Designing a nanobody against an NADPH-dependent FMN reductase

The target is an NADPH-dependent FMN reductase from Hyphomicrobiales, or possibly one domain of it. Its site combines a helix bearing acidic and aromatic side chains with neighboring loops and a charged stretch near the C-terminus.

Target sequence: MKISVISGSQRPNSQSLKVATYLAGRLKERNVVAGDPIDLGLAPLPFWDESAFSGASSPLNDAWKPISDELSFCDGFVVVVPEWHGMVPPALKNMLLLCTSELAHKPGLIVGISASSGGTYPVVELRVTGFKNNRICWIPDHVIIRGVKGMLNGTPAMDAEAEEAIKGRCDFSLAMLIEYAKALRQVRESEAFDLKTYAFGM

Starting nanobody (VHH) sequence: QWQLVESGGGLVQAGGSLRLSCTASGFTLSDFPVGWYRQTAGNEREWVAFIDRVGKTEYADSVKGRFTISRDNAKNTVYLQMNSLKPEDTAVYYCAAKNPEIVSPSWGQGTPVTVSS

Numbering is sequential along each chain and follows no antibody scheme. At the start, binder P33, Y37, F50 and K98 gather around target F73, while binder R53 forms a salt bridge with D69 on the same target helix. Binder W47 and E58 meet target K2, and binder E44 and R45 reach target R185.

All structures here are modeled, and the binding effects estimated from them have not been tested experimentally. Each mutant is made from the template, meaning the best design so far, and compared with it.

What happens with V34K, G35E, I102H and V103Q together? Predicted binding is weaker. In CDR1, V34 and G35 only graze target F73. In CDR3, I102 has no steady partner, and V103 brushes residues including target F193 and L195. Charged and polar groups may suit these nonpolar neighbors poorly, but the mutant cannot be placed reliably, and no single mutation can be blamed.

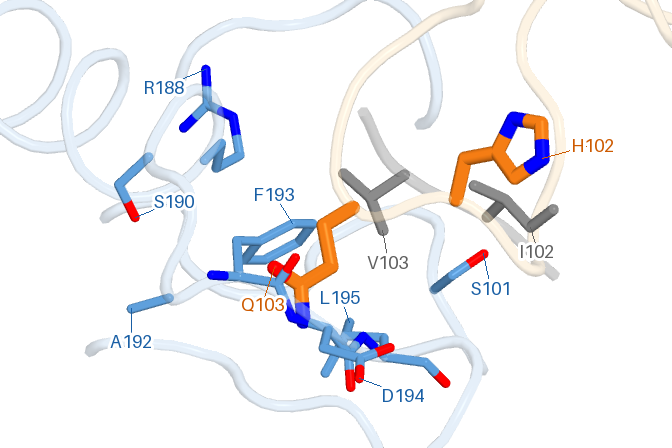
V103Q and I102H overlaid on the template's pose near target R188, F193 and L195, with old side chains gray, new ones orange and target residues blue. Each close-up shows one of several predicted models, with close polar atoms joined by dashes; the text follows the consensus of the predictions, so the two can differ.

What does E101L do in CDR3? The mutant is predicted to bind more weakly. The glutamate has no steady contact to lose, and the leucine version has no dependable pose, so the contacts leave this result unexplained.

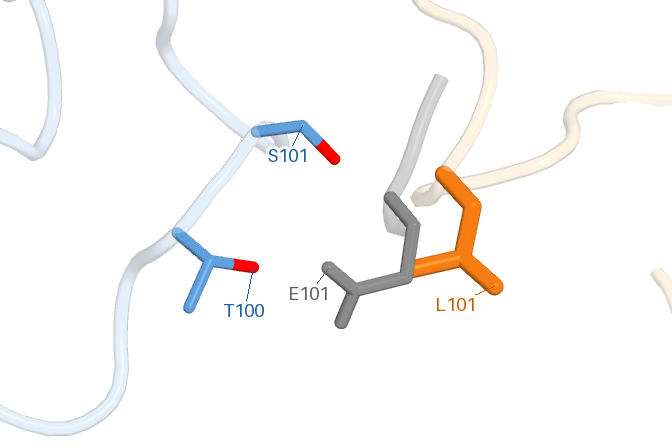
E101L beside target T100 and S101.

How does CDR2 respond to R53P? Predicted binding weakens. R53 lies against target K65 and holds target D69 through a salt bridge and a backbone hydrogen bond. Proline has neither a charge nor a backbone NH, which plausibly explains why the mutant finds no clear position on the target.

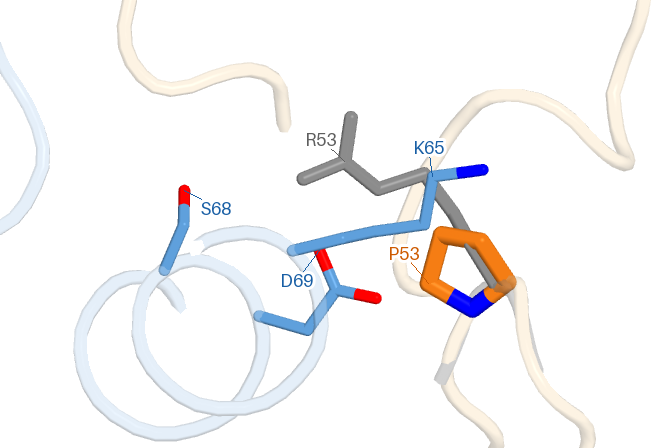
R53P overlaid on the template's pose, with target K65, S68 and D69.

What comes of P100R in CDR3? Predicted binding is much stronger, and this mutant becomes the template. Proline offers just a backbone hydrogen bond to target S101. Arginine keeps it, adds hydrogen bonds to target T100 and the backbone of target L98, and forms a salt bridge with target E102. Its long, positive side chain appears well matched to this polar, acidic patch. Elsewhere, binder R45 gains a salt bridge with target E189.

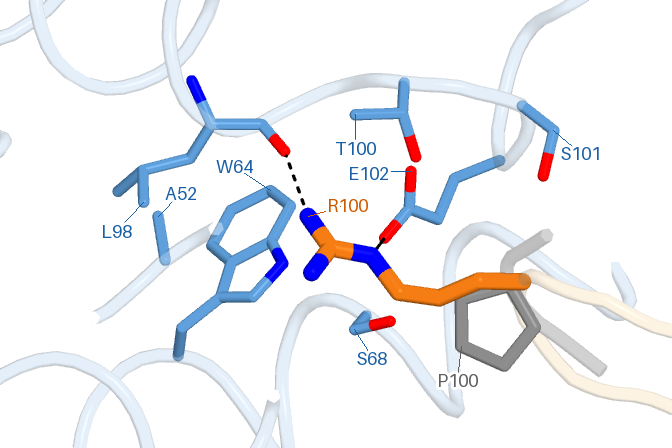
P100R among target L98, T100, S101 and E102.

How do P33E, F50L, R53G and N99L fare as a group? The mutant is predicted to bind far more weakly, and its placement is uncertain. In the template, P33 and F50 rest on target D69 and F73, R53 pairs with that aspartate, and N99 skims target S72. Adding an acid near target D69 while removing its positive partner and an aromatic ring could all contribute.

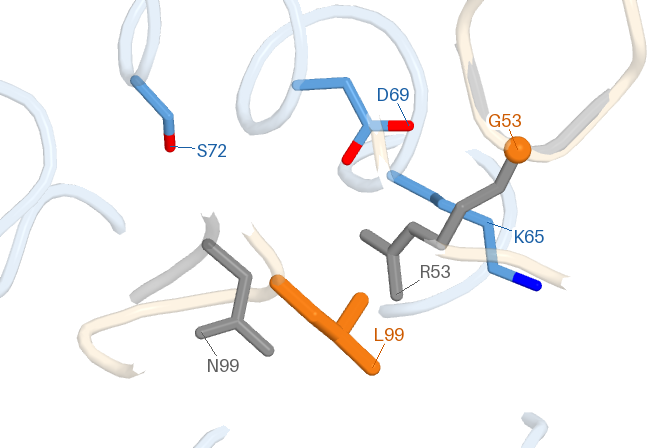
R53G and N99L overlaid on the template's pose, with target K65, D69 and S72.

What about F50H, R53G, R100G and E101D? Predicted binding is much weaker, with no trustworthy pose. The glycines remove the side chains that form salt bridges with target D69 and E102, and histidine is a more polar partner for target F73. These seem likelier causes than shortening binder E101, which hardly meets target S101, though the effects cannot be separated.

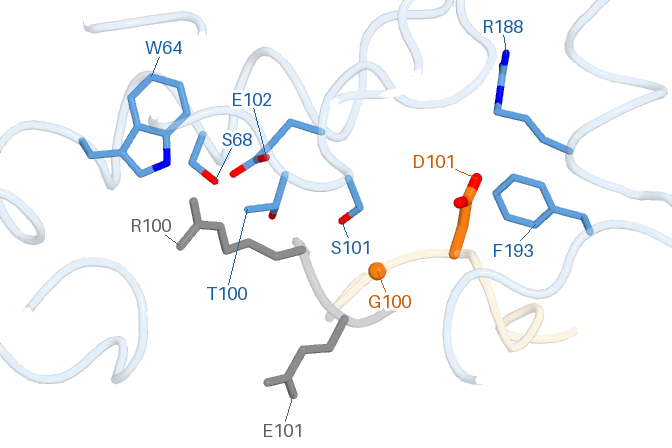
R100G and E101D overlaid on the template's pose, near target T100, S101 and E102.

What is the effect of D52N in CDR2? The mutant is predicted to bind more weakly. D52 sits against target D69, so removing its like charge might seem helpful. Asparagine keeps that packing, and binder V103 gains contacts, but binder R100 loses its bond to target L98, and binder W47 and E58 lose packing on target M1 and V33. These distant losses may outweigh any local relief.

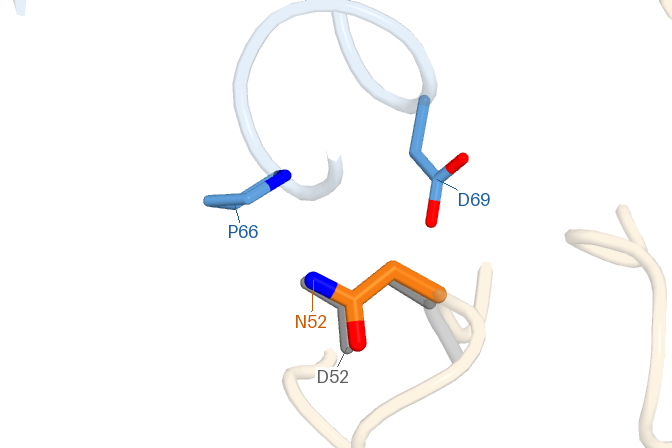
D52N beside target P66 and D69.

How does R100T compare with the template? Its predicted binding is much weaker. Threonine retains the backbone bond to target S101 and still touches target E102, but the salt bridge and the hydrogen bonds to target L98 and T100 disappear. Polarity without arginine's reach and charge is apparently not enough.

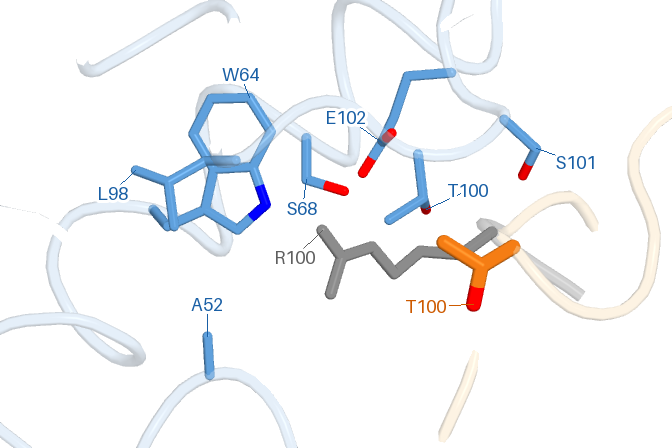
R100T with target L98, T100, S101 and E102.

What follows from combining D52L, R53L, E58Y and N99D? Predicted binding is far weaker, and no reliable complex emerges. The leucines remove both the repulsion and the salt bridge at target D69, tyrosine cannot replace the charge pairing with target K2, and aspartate puts an acid near target S72. The lost salt bridges are plausible contributors, but each mutation's share is unknown.

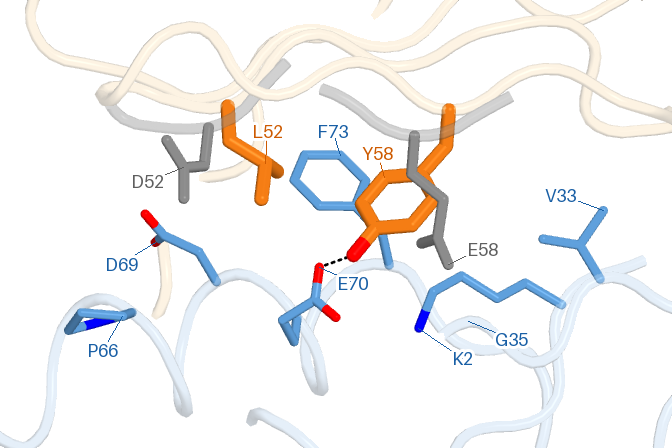
E58Y and D52L near target K2, V33, D69 and F73.

Does S104G make a difference in CDR3? Yes, the mutant is predicted to bind much more weakly. Serine hydrogen-bonds to the backbone of target R188 and rests against target F193, whereas glycine makes only glancing contact with that arginine. Losing the hydroxyl, and perhaps loosening the loop, may unfasten this end of CDR3.

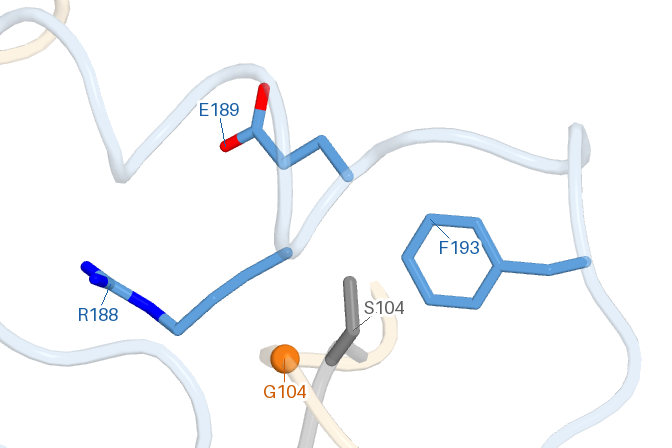
S104G with target R188, E189 and F193.

Where does R100V lead? It leads to much weaker predicted binding, without a settled pose. Valine's short, nonpolar side chain cannot reproduce arginine's hydrogen bonds to target L98 and T100 or its salt bridge with target E102. As with threonine, the result suggests that length and charge matter here.

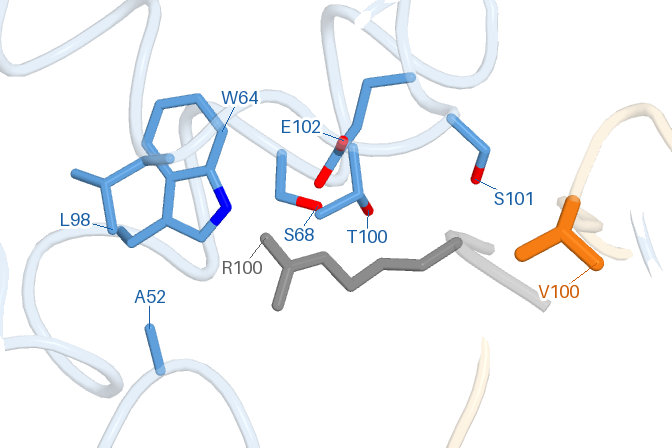
R100V overlaid on the template's pose, among target L98, T100, S101 and E102.

What does N99D do by itself? Predicted binding is much weaker. The asparagine, in CDR3, only brushes target S72, and aspartate has no steady contact. Elsewhere, binder R100 loses its bond to target L98, and some framework packing goes. The new charge may disturb the loop, but the direct contacts do not explain so large an effect.

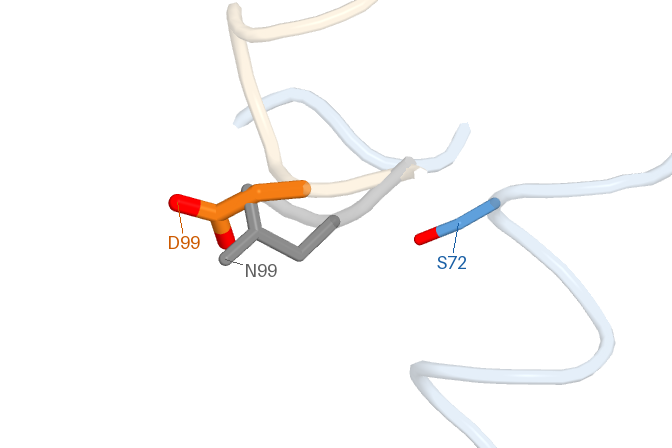
N99D beside target S72.

What happens when R53T, E101W, I102E and S104R arrive together? The mutant is predicted to bind more tightly and becomes the template. Binder T53 replaces the salt bridge to target D69 with a hydrogen bond, keeps the backbone bond, and removes a positive charge beside target K65. Where binder E101 scarcely reached the target, W101 lies against target F53 and T100. Binder E102 gains a backbone hydrogen bond to target S101 that isoleucine lacked, and binder R104 trades serine's contacts for a salt bridge with target E191. The gain belongs to the set as a whole.

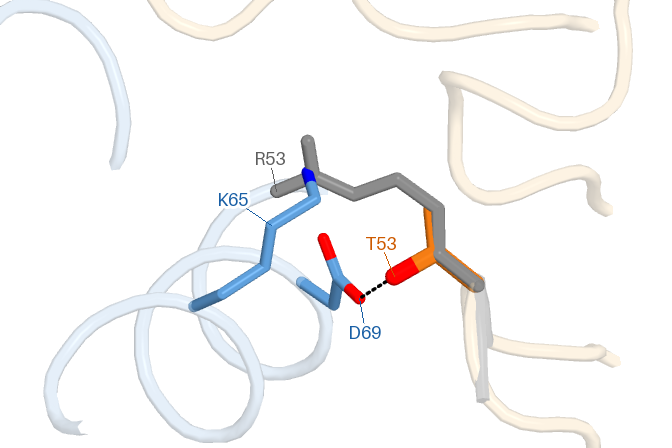
R53T with target K65 and D69.

What does the reversal W101E show? Predicted binding is weaker. The packing on target F53 and T100 vanishes, glutamate finds no steady partner, and neighboring binder R100 loses backbone bonds to target T100 and S101. Tryptophan therefore contributes in this template, probably through its broad aromatic surface. Since leucine was unfavorable in the starting design, hydrophobicity alone may not suffice.

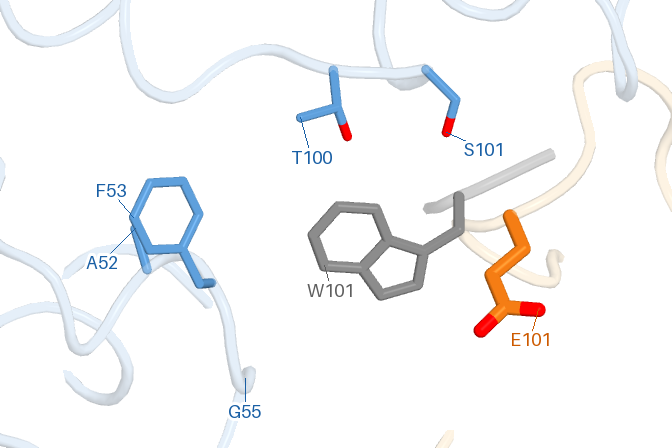
W101E near target F53, T100 and S101.

How does T53W fare in CDR2? The mutant is predicted to bind far more weakly. Tryptophan spreads over target K65, P66 and D69 and keeps the backbone bond, but gives up threonine's side-chain hydrogen bond to the aspartate. Binder E58 and R100 also lose bonds to target G35 and S68, respectively. Extra bulk seems a poor exchange for a well-placed polar group.

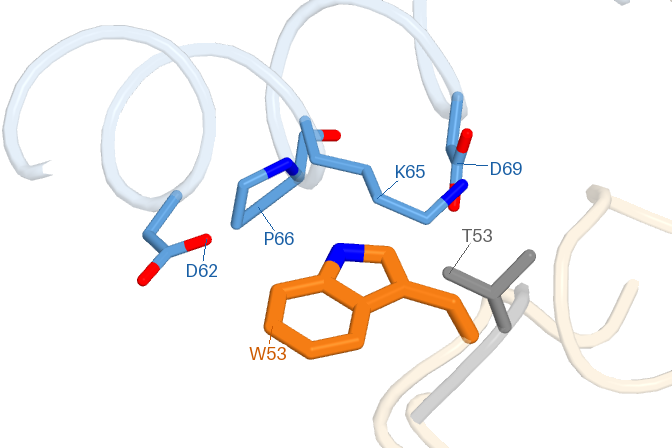
T53W against target K65, P66 and D69.

What is the result of V34F in CDR1? Predicted binding is stronger, making this mutant the template. Phenylalanine, like valine, only grazes target F73, so direct contact does not explain the gain. Binder W47 acquires a hydrogen bond to the backbone of target F73, while binder R100 loses its bond to target S68. The larger side chain may act indirectly, by adjusting how the nanobody sits.

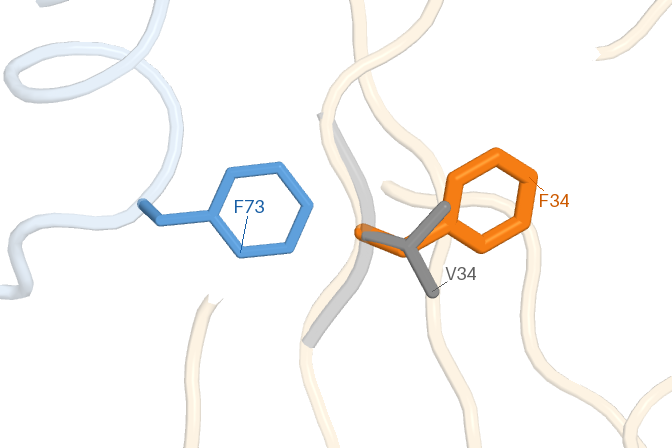
V34F beside target F73.

How does CDR3 take to R104Y? Predicted binding is much weaker. In the current template, R104 hydrogen-bonds to the backbone of target R188 and S190 and leans on target E189. The tyrosine mutant cannot be positioned with confidence, perhaps because a rigid ring cannot bring its hydroxyl to backbone that small serine or flexible arginine can reach.

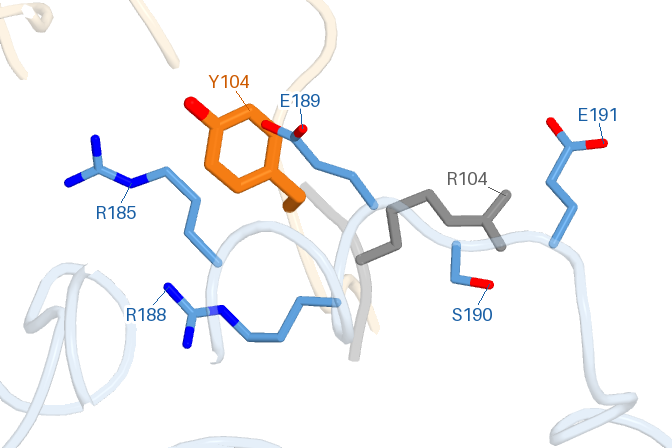
R104Y near target R188, E189, S190 and E191.

The best design overall carries V34F, R53T, P100R, E101W, I102E and S104R. It is predicted to bind much more tightly than the starting nanobody, and its interface is modeled with confidence.

Final sequence: QWQLVESGGGLVQAGGSLRLSCTASGFTLSDFPFGWYRQTAGNEREWVAFIDTVGKTEYADSVKGRFTISRDNAKNTVYLQMNSLKPEDTAVYYCAAKNRWEVRPSWGQGTPVTVSS

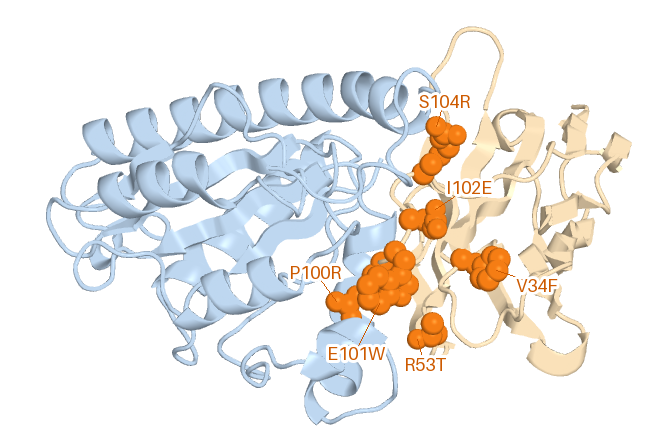
The whole final complex, with the target pale blue, the binder pale orange and side chains that differ from the start as orange spheres.

What, then, does this target want from a binder? The predictions most clearly favor arginine at binder position 100, reaching target L98, T100 and E102. Beside it they favor tryptophan at 101, against target F53. Binder position 53 appears to need a side chain that bonds with target D69, as threonine and arginine do, and position 104 one that bonds with the backbone around target R188, as serine and arginine do. Phenylalanine is favored at binder position 34, apparently indirectly. Binder P33, Y37, F50 and K98 around target F73, with binder W47 and E58 at target K2, carry much of the remaining interface, although none is tested alone.

The predictions disfavor short side chains at binder position 100, proline or tryptophan at 53, glycine or tyrosine at 104, and aspartate at 99. They also favor keeping binder D52 over asparagine despite its acidic neighbor, and they count against combinations that put new charges near target F73 or strip away polar partners for target D69.